Scientist: A loop proline of the target, a YCII-related domain-containing protein from Actinomycetes, sits surrounded by side chains of our nanobody binder.

The target sequence is: MSQYLLSIYQPDGPVPDAEILKPIMRELGTLNEEMKAAGAWVFAAGLYPADTATVLRPQGDDVLITDGPFTEGKEHLGGFTVVDVDDLDAALGWARRLAKIVTLPVEVRPFQH

The starting nanobody is: EVQLVESGGRLVRTGGSLRLSCAASGFTSSIIVMGWFRQAPGKEREVVAAIFWDNSHTWHADFVKGRFTISRDNAKNTVYLQMNSLKPEDTAVYYCAAKKNGPYFAEGDVDYWGQGTQVTVSS

This is the structural model for those sequences.
């Protein structure tokens, strides 16, 4: 069994309102329950928009604190799921379903252990 | 398939106004969001405004807030971009875009693009 991080990336720009997102959140809930029933679910959370982030950067003996996301790219981490499964193929199976539900890119990255 | 046809781009003076139109045709029942991107010479394409089809919720980029307004004709799968108080930096090719899968509207996720319409704002 190995753990994988399934990261959902959200674009900058138009943010759908809650009514538009409601069917997606419902399907996510169903998927999470299926993962739990299969013993694959470890943890999942959505994140507030990237502009709520704070970045701390070491600079010599000090730490510089700035508002905003770490990257200045067009897409930022919006949420994630940690799964505990047999291998990468099993993780990709769950990630495919997740990507179809959220209609966003999902990155699958193995944990070191 | 969906086809998007823009119209209305032209030369206008600083401080002027212009309305762009985008008519969607073909298999349009699956469109979830439509909107406008623009690309100035030497710059990346950027989202300007979007309108969500189900509830007509609108979004505008900060650089156009108060000046540009997106709207739609409910009877005609057509969106408009009213552009007021135009500045030389608004000079760009304006592209209509539509998405049918999922509610997120970003350049890499757009399903259909128009051909673009040139807007030029002179001093």
């Amino acid at each position: 069994m190995s753990q994988y991080l399934l990261s959902i990336y959200q674009p900058d720009g138009p943010v759908p309102d809650a009514e538009i997102l409601k069917p997606i959140m419902r399907e996510l809930g169903t998927l999470n329950e299926e993962m739990k029933a299969a013993g694959a679910w470890v943890f999942a959370a959505g994140l507030y928009p990237a502009d709520t982030a704070t970045v701390l950067r070491p600079q010599g003996d000090d730490v510089l604190i700035t508002d905003g996301p770490f990257t200045e790219g067009k897409e930022h981490l919006g949420g994630f799921t940690v799964v505990d499964v047999d291998d990468l193929d099993a993780a990709l199976g769950w990630a495919r379903r997740l990507a179809k539900i959220v209609t966003l890119p999902v990155e699958v990255r193995p944990f070191q252990h | 398939e969906v086809q998007l046809v823009e119209s209305g781009g032209r030369l206008v003076r600083t401080g002027g106004s212009l309305r762009l139109s985008c008519a969607a045709s073909g298999f349009t029942s699956s469109i979830i969001v439509m909107g406008w991107f623009r690309q100035a010479p030497g710059k990346e394409r950027e989202v300007v405004a979007a309108i969500f089809w189900d509830n007509s919720h609108t979004w505008h980029a900060d650089f156009v807030k108060g000046r540009f307004t997106i709207s739609r004709d409910n009877a005609k799968n057509t969106v408009y971009l009213q552009m007021n108080s135009l500045k030389p930096e608004d000079t760009a090719v304006y592209y209509c875009a539509a998405k049918k899968n999922g509610p997120y509207f970003a350049e890499g996720d757009v399903d259909y693009w128009g051909q673009g319409t040139q807007v030029t704002v002179s001093s």

How do they meet?

Colleague: That proline is Pro14, numbering sequentially along each chain. The nanobody covers its loop and the adjoining helix with CDR2, CDR3 and some framework. All structures and outcomes here are computed, not measured, with each effect judged by how a model rates its predicted interface.

Scientist: Call the best design so far the template. What does the mutation Trp59→Ile do?

Colleague: Trp59, in CDR2, rests against the target's Gly13 and Pro14. This candidate is predicted to bind worse. It cannot be placed reliably, but a small branched side chain may cover that loop less well than a broad ring.

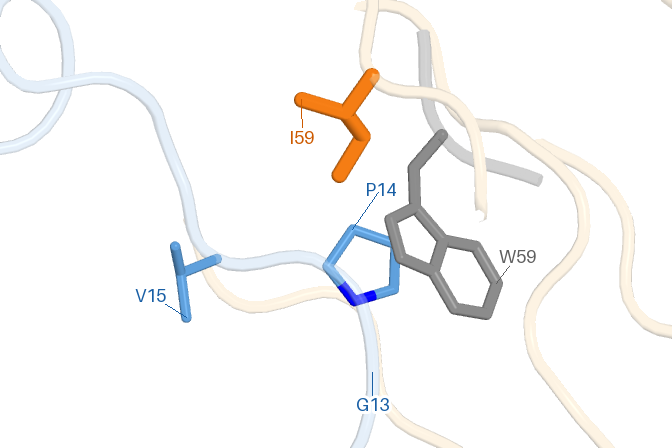
Trp59→Ile near target Gly13 and Pro14, with the old side chain gray, the new one orange and target residues blue. In every panel, a dashed line is a polar contact in that particular model; the description keeps to bonds found in a majority of the models.

Scientist: And Pro103→Phe, in CDR3?

Colleague: Pro103 meets the target's Pro16 and its helix residues Ile20 and Ile24. Predicted affinity falls. No dependable pose emerges, so I can only suggest that proline's rigid ring shapes CDR3 for this patch.

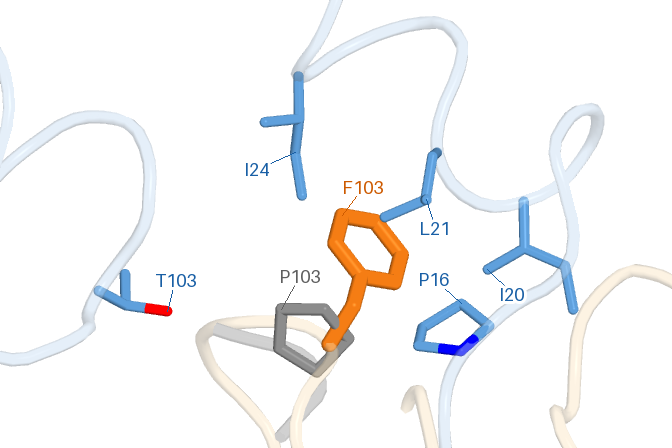
Pro103→Phe beside target Pro16, Ile20 and Ile24.

Scientist: What about Ala50→Tyr?

Colleague: Ala50, in CDR2, touches target Pro14. Predicted binding is weaker. The arrangement is uncertain, though there may be little room for more than a methyl group.

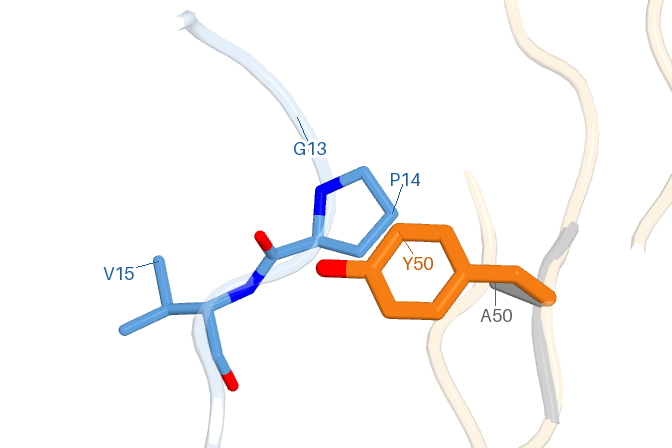
Ala50→Tyr laid onto the template's pose, near target Gly13, Pro14 and Val15.

Scientist: How does Gly102→Ser fare?

Colleague: Gly102, in CDR3, only grazes target Thr103. Predicted affinity rises, and this becomes the template. Serine lies against Thr103 and hydrogen-bonds to it, which apparently outweighs a lost salt bridge between binder Glu107 and target Lys74.

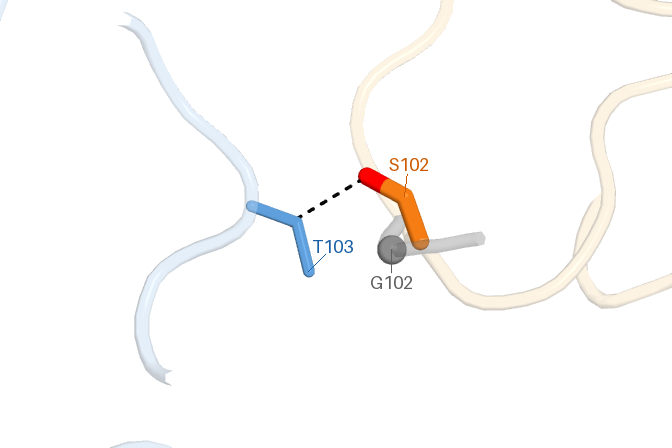
Gly102→Ser beside target Thr103.

Scientist: And His57→Val?

Colleague: His57, in CDR2, hydrogen-bonds to the target's Val15 backbone and leans on its Asp17. Predicted binding is about the same, so the template keeps histidine. Valine loses the bond and just brushes Asp17, suggesting those contacts add little.

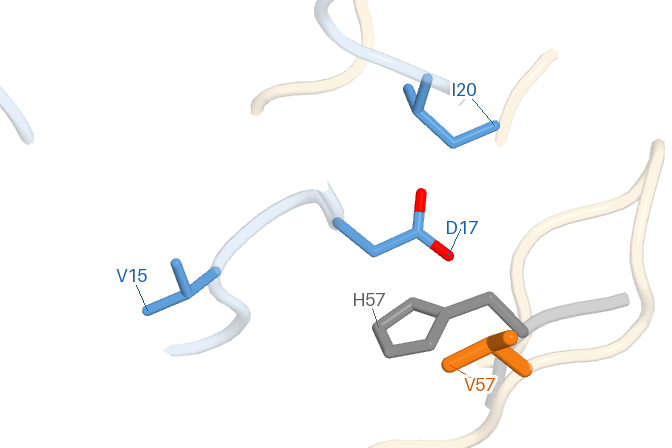
His57→Val near target Val15, Asp17 and Ile20.

Scientist: What happens with Phe105→Tyr?

Colleague: Phe105, in CDR3, sits against target Pro14. The modelled interaction gets much weaker. There is no trustworthy pose to inspect, but the added hydroxyl might be buried without room or a partner.

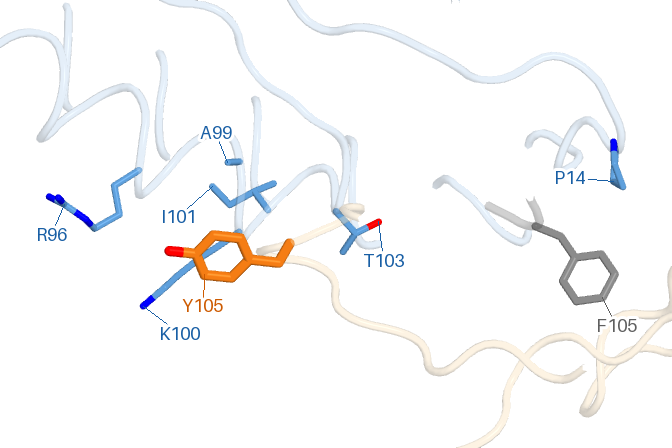
Phe105→Tyr laid onto the template's pose, near target Pro14, Lys100, Ile101 and Thr103.

Scientist: And Phe52→Trp?

Colleague: Phe52, in CDR2, lies along target Val15, Pro16 and Ile20 in the template. The mutation is predicted to strengthen binding and is carried forward. Tryptophan holds those contacts and also reaches Pro14, while binder Asn55 gains contact with Ile20. The larger ring probably spans loop and helix more fully.

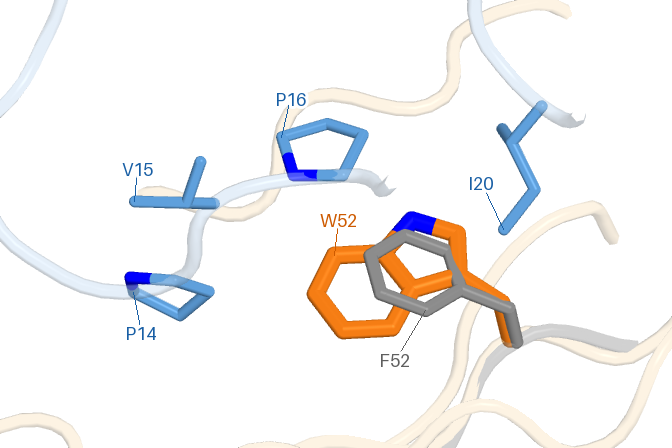
Phe52→Trp with target Pro14, Val15, Pro16 and Ile20.

Scientist: What does Pro103→Ile do?

Colleague: The proline still nestles against target Pro16, Ile20 and Ile24. Predicted affinity falls sharply. Isoleucine retains those partners and adds target Leu21, which binder Tyr104 stops touching. Extra hydrophobic contact seems no substitute for proline's shape and backbone constraint.

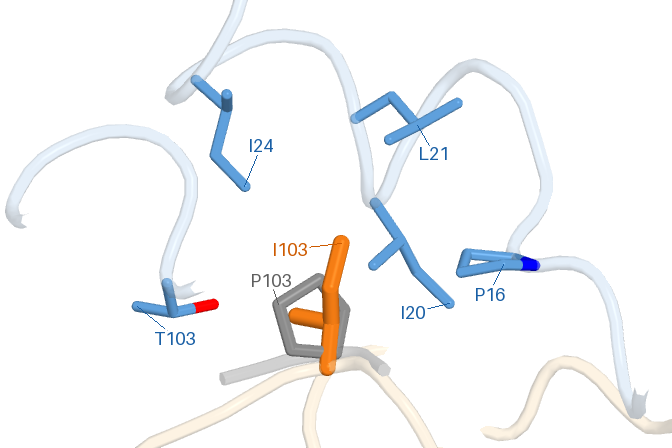
Pro103→Ile with target Pro16, Ile20, Leu21 and Ile24.

Scientist: And Pro103→Thr?

Colleague: This replaces the same proline on the same hydrophobic patch. Predicted binding is far weaker, and the candidate's placement is unresolved. Threonine presumably loosens the loop too, while bringing a hydroxyl to a nonpolar surface.

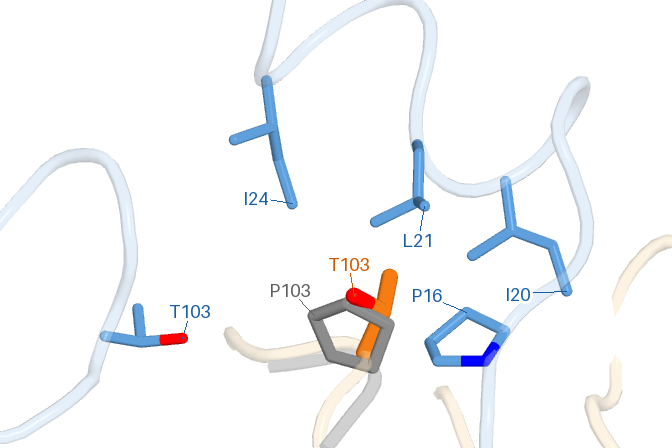
Pro103→Thr near target Pro16, Ile20 and Ile24.

Scientist: How about Ala50→Thr?

Colleague: Alanine's partner is target Pro14. This candidate is predicted to bind worse. Threonine touches Pro14 as well, so the contacts don't explain the loss, though a tight space would fit both this and the tyrosine result.

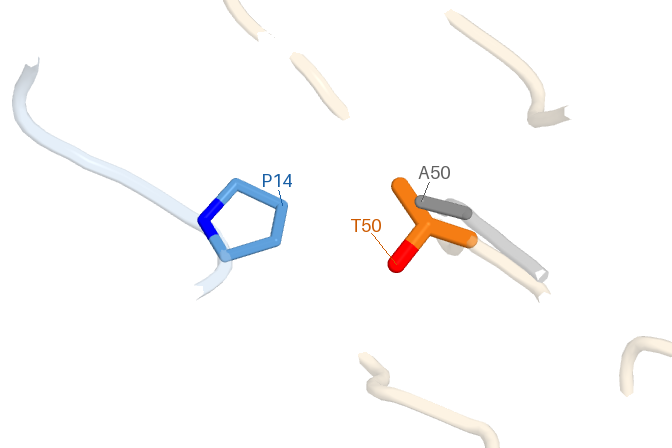
Ala50→Thr beside target Pro14.

Scientist: What about Tyr104→Leu?

Colleague: The binder's Tyr104, in CDR3, contacts the target's Pro16, Leu21 and Leu104. The modelled interaction gets far weaker. The new leucine no longer reaches Leu21. Elsewhere, binder Trp59 loses target Gly13, and binder His57 gains target Ile20. Tyrosine's long, flat side chain likely fills this space better.

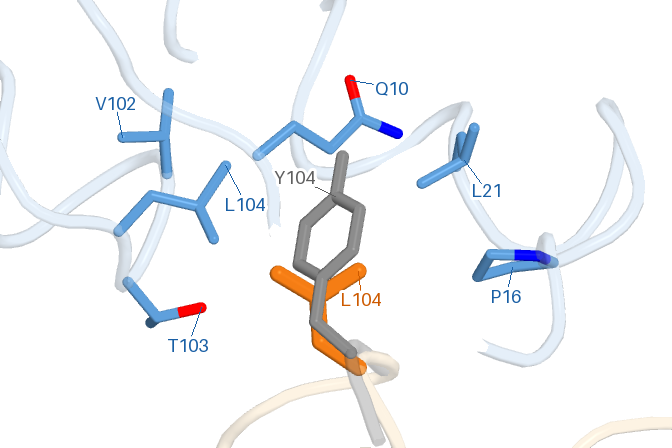
Binder Tyr104→Leu among target Pro16, Leu21 and Leu104.

Scientist: And Trp52→Val?

Colleague: Trp52 covers target Pro14, Val15, Pro16 and Ile20. Predicted affinity falls steeply, with no convincing pose. Valine is probably too short to bridge what the aromatic rings do.

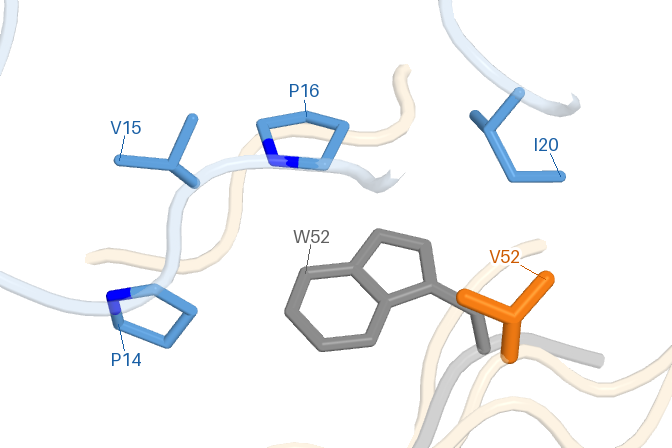
Trp52→Val near target Pro14, Val15, Pro16 and Ile20.

Scientist: How does Trp59→Met compare?

Colleague: Trp59 lies over target Gly13 and Pro14. The mutation is predicted to weaken binding. Methionine keeps only Pro14. Binder Ala50 and Trp52 both lose that proline, and Trp52 also loses target Val15, so the ring at 59 may seat the target loop against its neighbours.

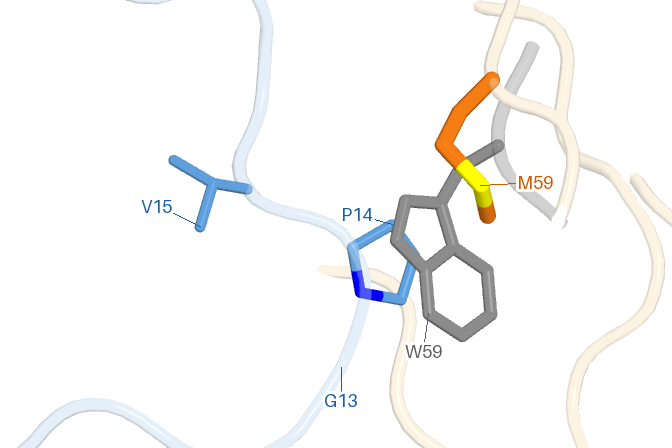
Trp59→Met with target Gly13, Pro14 and Val15.

Scientist: What does Asp54→Met do?

Colleague: Asp54, in CDR2, has no consistent contact with the target. Predicted binding is stronger, and the template takes this mutation. Methionine settles against Glu19 and Ile20 of the target helix. Binder Asn55 gains a hydrogen bond to Glu19, and binder His57 now touches target Pro16 and Ile20. Added hydrophobic contact may help, as may removing a negative charge near Glu19.

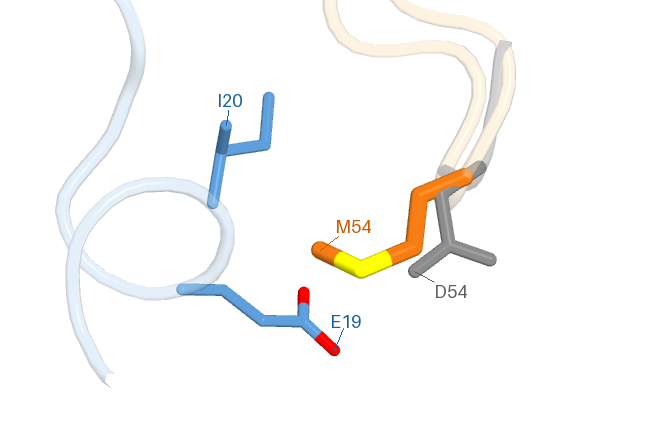
Asp54→Met beside target Glu19 and Ile20.

Scientist: And Ser102→Gly on this template?

Colleague: Ser102 touches and hydrogen-bonds to target Thr103. Predicted affinity falls. Glycine hardly reaches Thr103, which supports the idea that serine's contact matters.

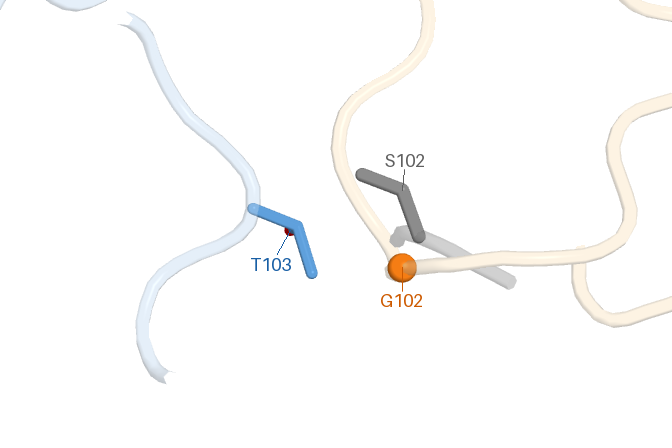
Ser102→Gly beside target Thr103.

Scientist: What about Ser102→Tyr?

Colleague: Again we start from serine's hydrogen bond to target Thr103. The candidate is predicted to bind far worse. Tyrosine still touches Thr103 and bonds to its backbone, so contacts alone don't account for this. Its bulk may strain the fit of CDR3.

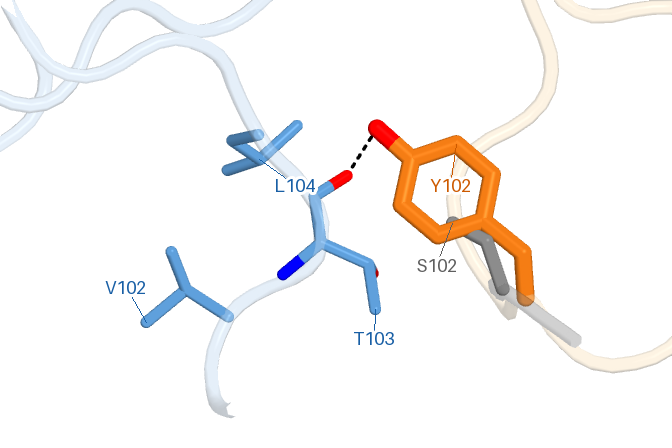
Binder Ser102→Tyr near target Val102, Thr103 and Leu104.

Scientist: And Trp59→Leu?

Colleague: The tryptophan still spans target Gly13 and Pro14. Predicted binding is much weaker. Leucine reaches only Pro14, and binder Ala50 loses that proline. Target Val15 loses both its contact with binder Trp52 and its hydrogen bond with binder His57. As with methionine, the target loop seems less well seated.

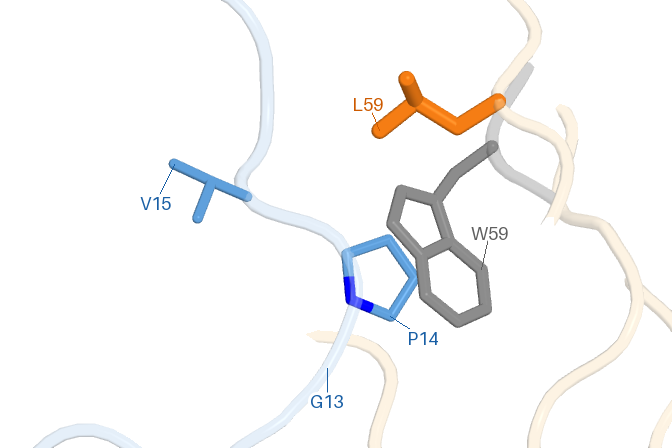
Trp59→Leu with target Gly13, Pro14 and Val15.

Scientist: Which design comes out best overall?

Colleague: The one carrying Phe52→Trp/Asp54→Met/Gly102→Ser. It is predicted to bind far better than the start, with moderate confidence in its modelled interface.

Its sequence is: EVQLVESGGRLVRTGGSLRLSCAASGFTSSIIVMGWFRQAPGKEREVVAAIWWMNSHTWHADFVKGRFTISRDNAKNTVYLQMNSLKPEDTAVYYCAAKKNSPYFAEGDVDYWGQGTQVTVSS

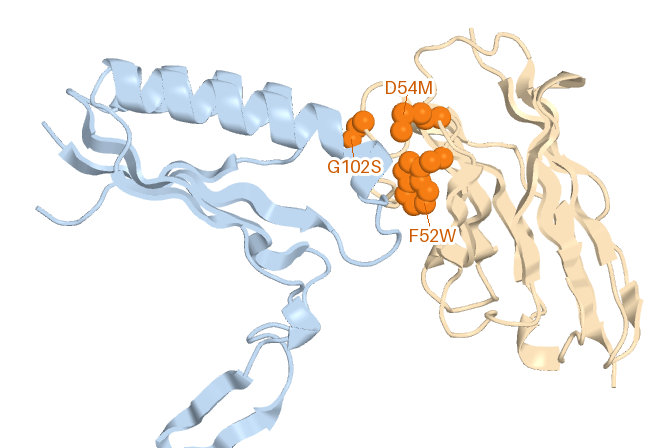
The whole final complex, with the target pale blue, the binder pale orange and the Phe52→Trp/Asp54→Met/Gly102→Ser side chains as orange spheres.

Scientist: So what does this target want from a binder?

Colleague: The predictions favor close, largely nonpolar cover of the target's loop around Pro14 and Pro16 and its helix around Ile20. On the binder, that means tryptophans at 52 and 59, tyrosine at 104 and phenylalanine at 105, with a small alanine at 50 and a rigid proline at 103. At the edges, they favor methionine over aspartate at 54, and a small hydrogen-bonding serine at 102, facing target Thr103. Position 57 accepts valine about as well as histidine.

They argue against trading the rings at 52, 59 or 104 for aliphatic side chains, replacing Pro103, adding a hydroxyl at 105, enlarging Ala50, or putting either glycine or a bulky ring at 102.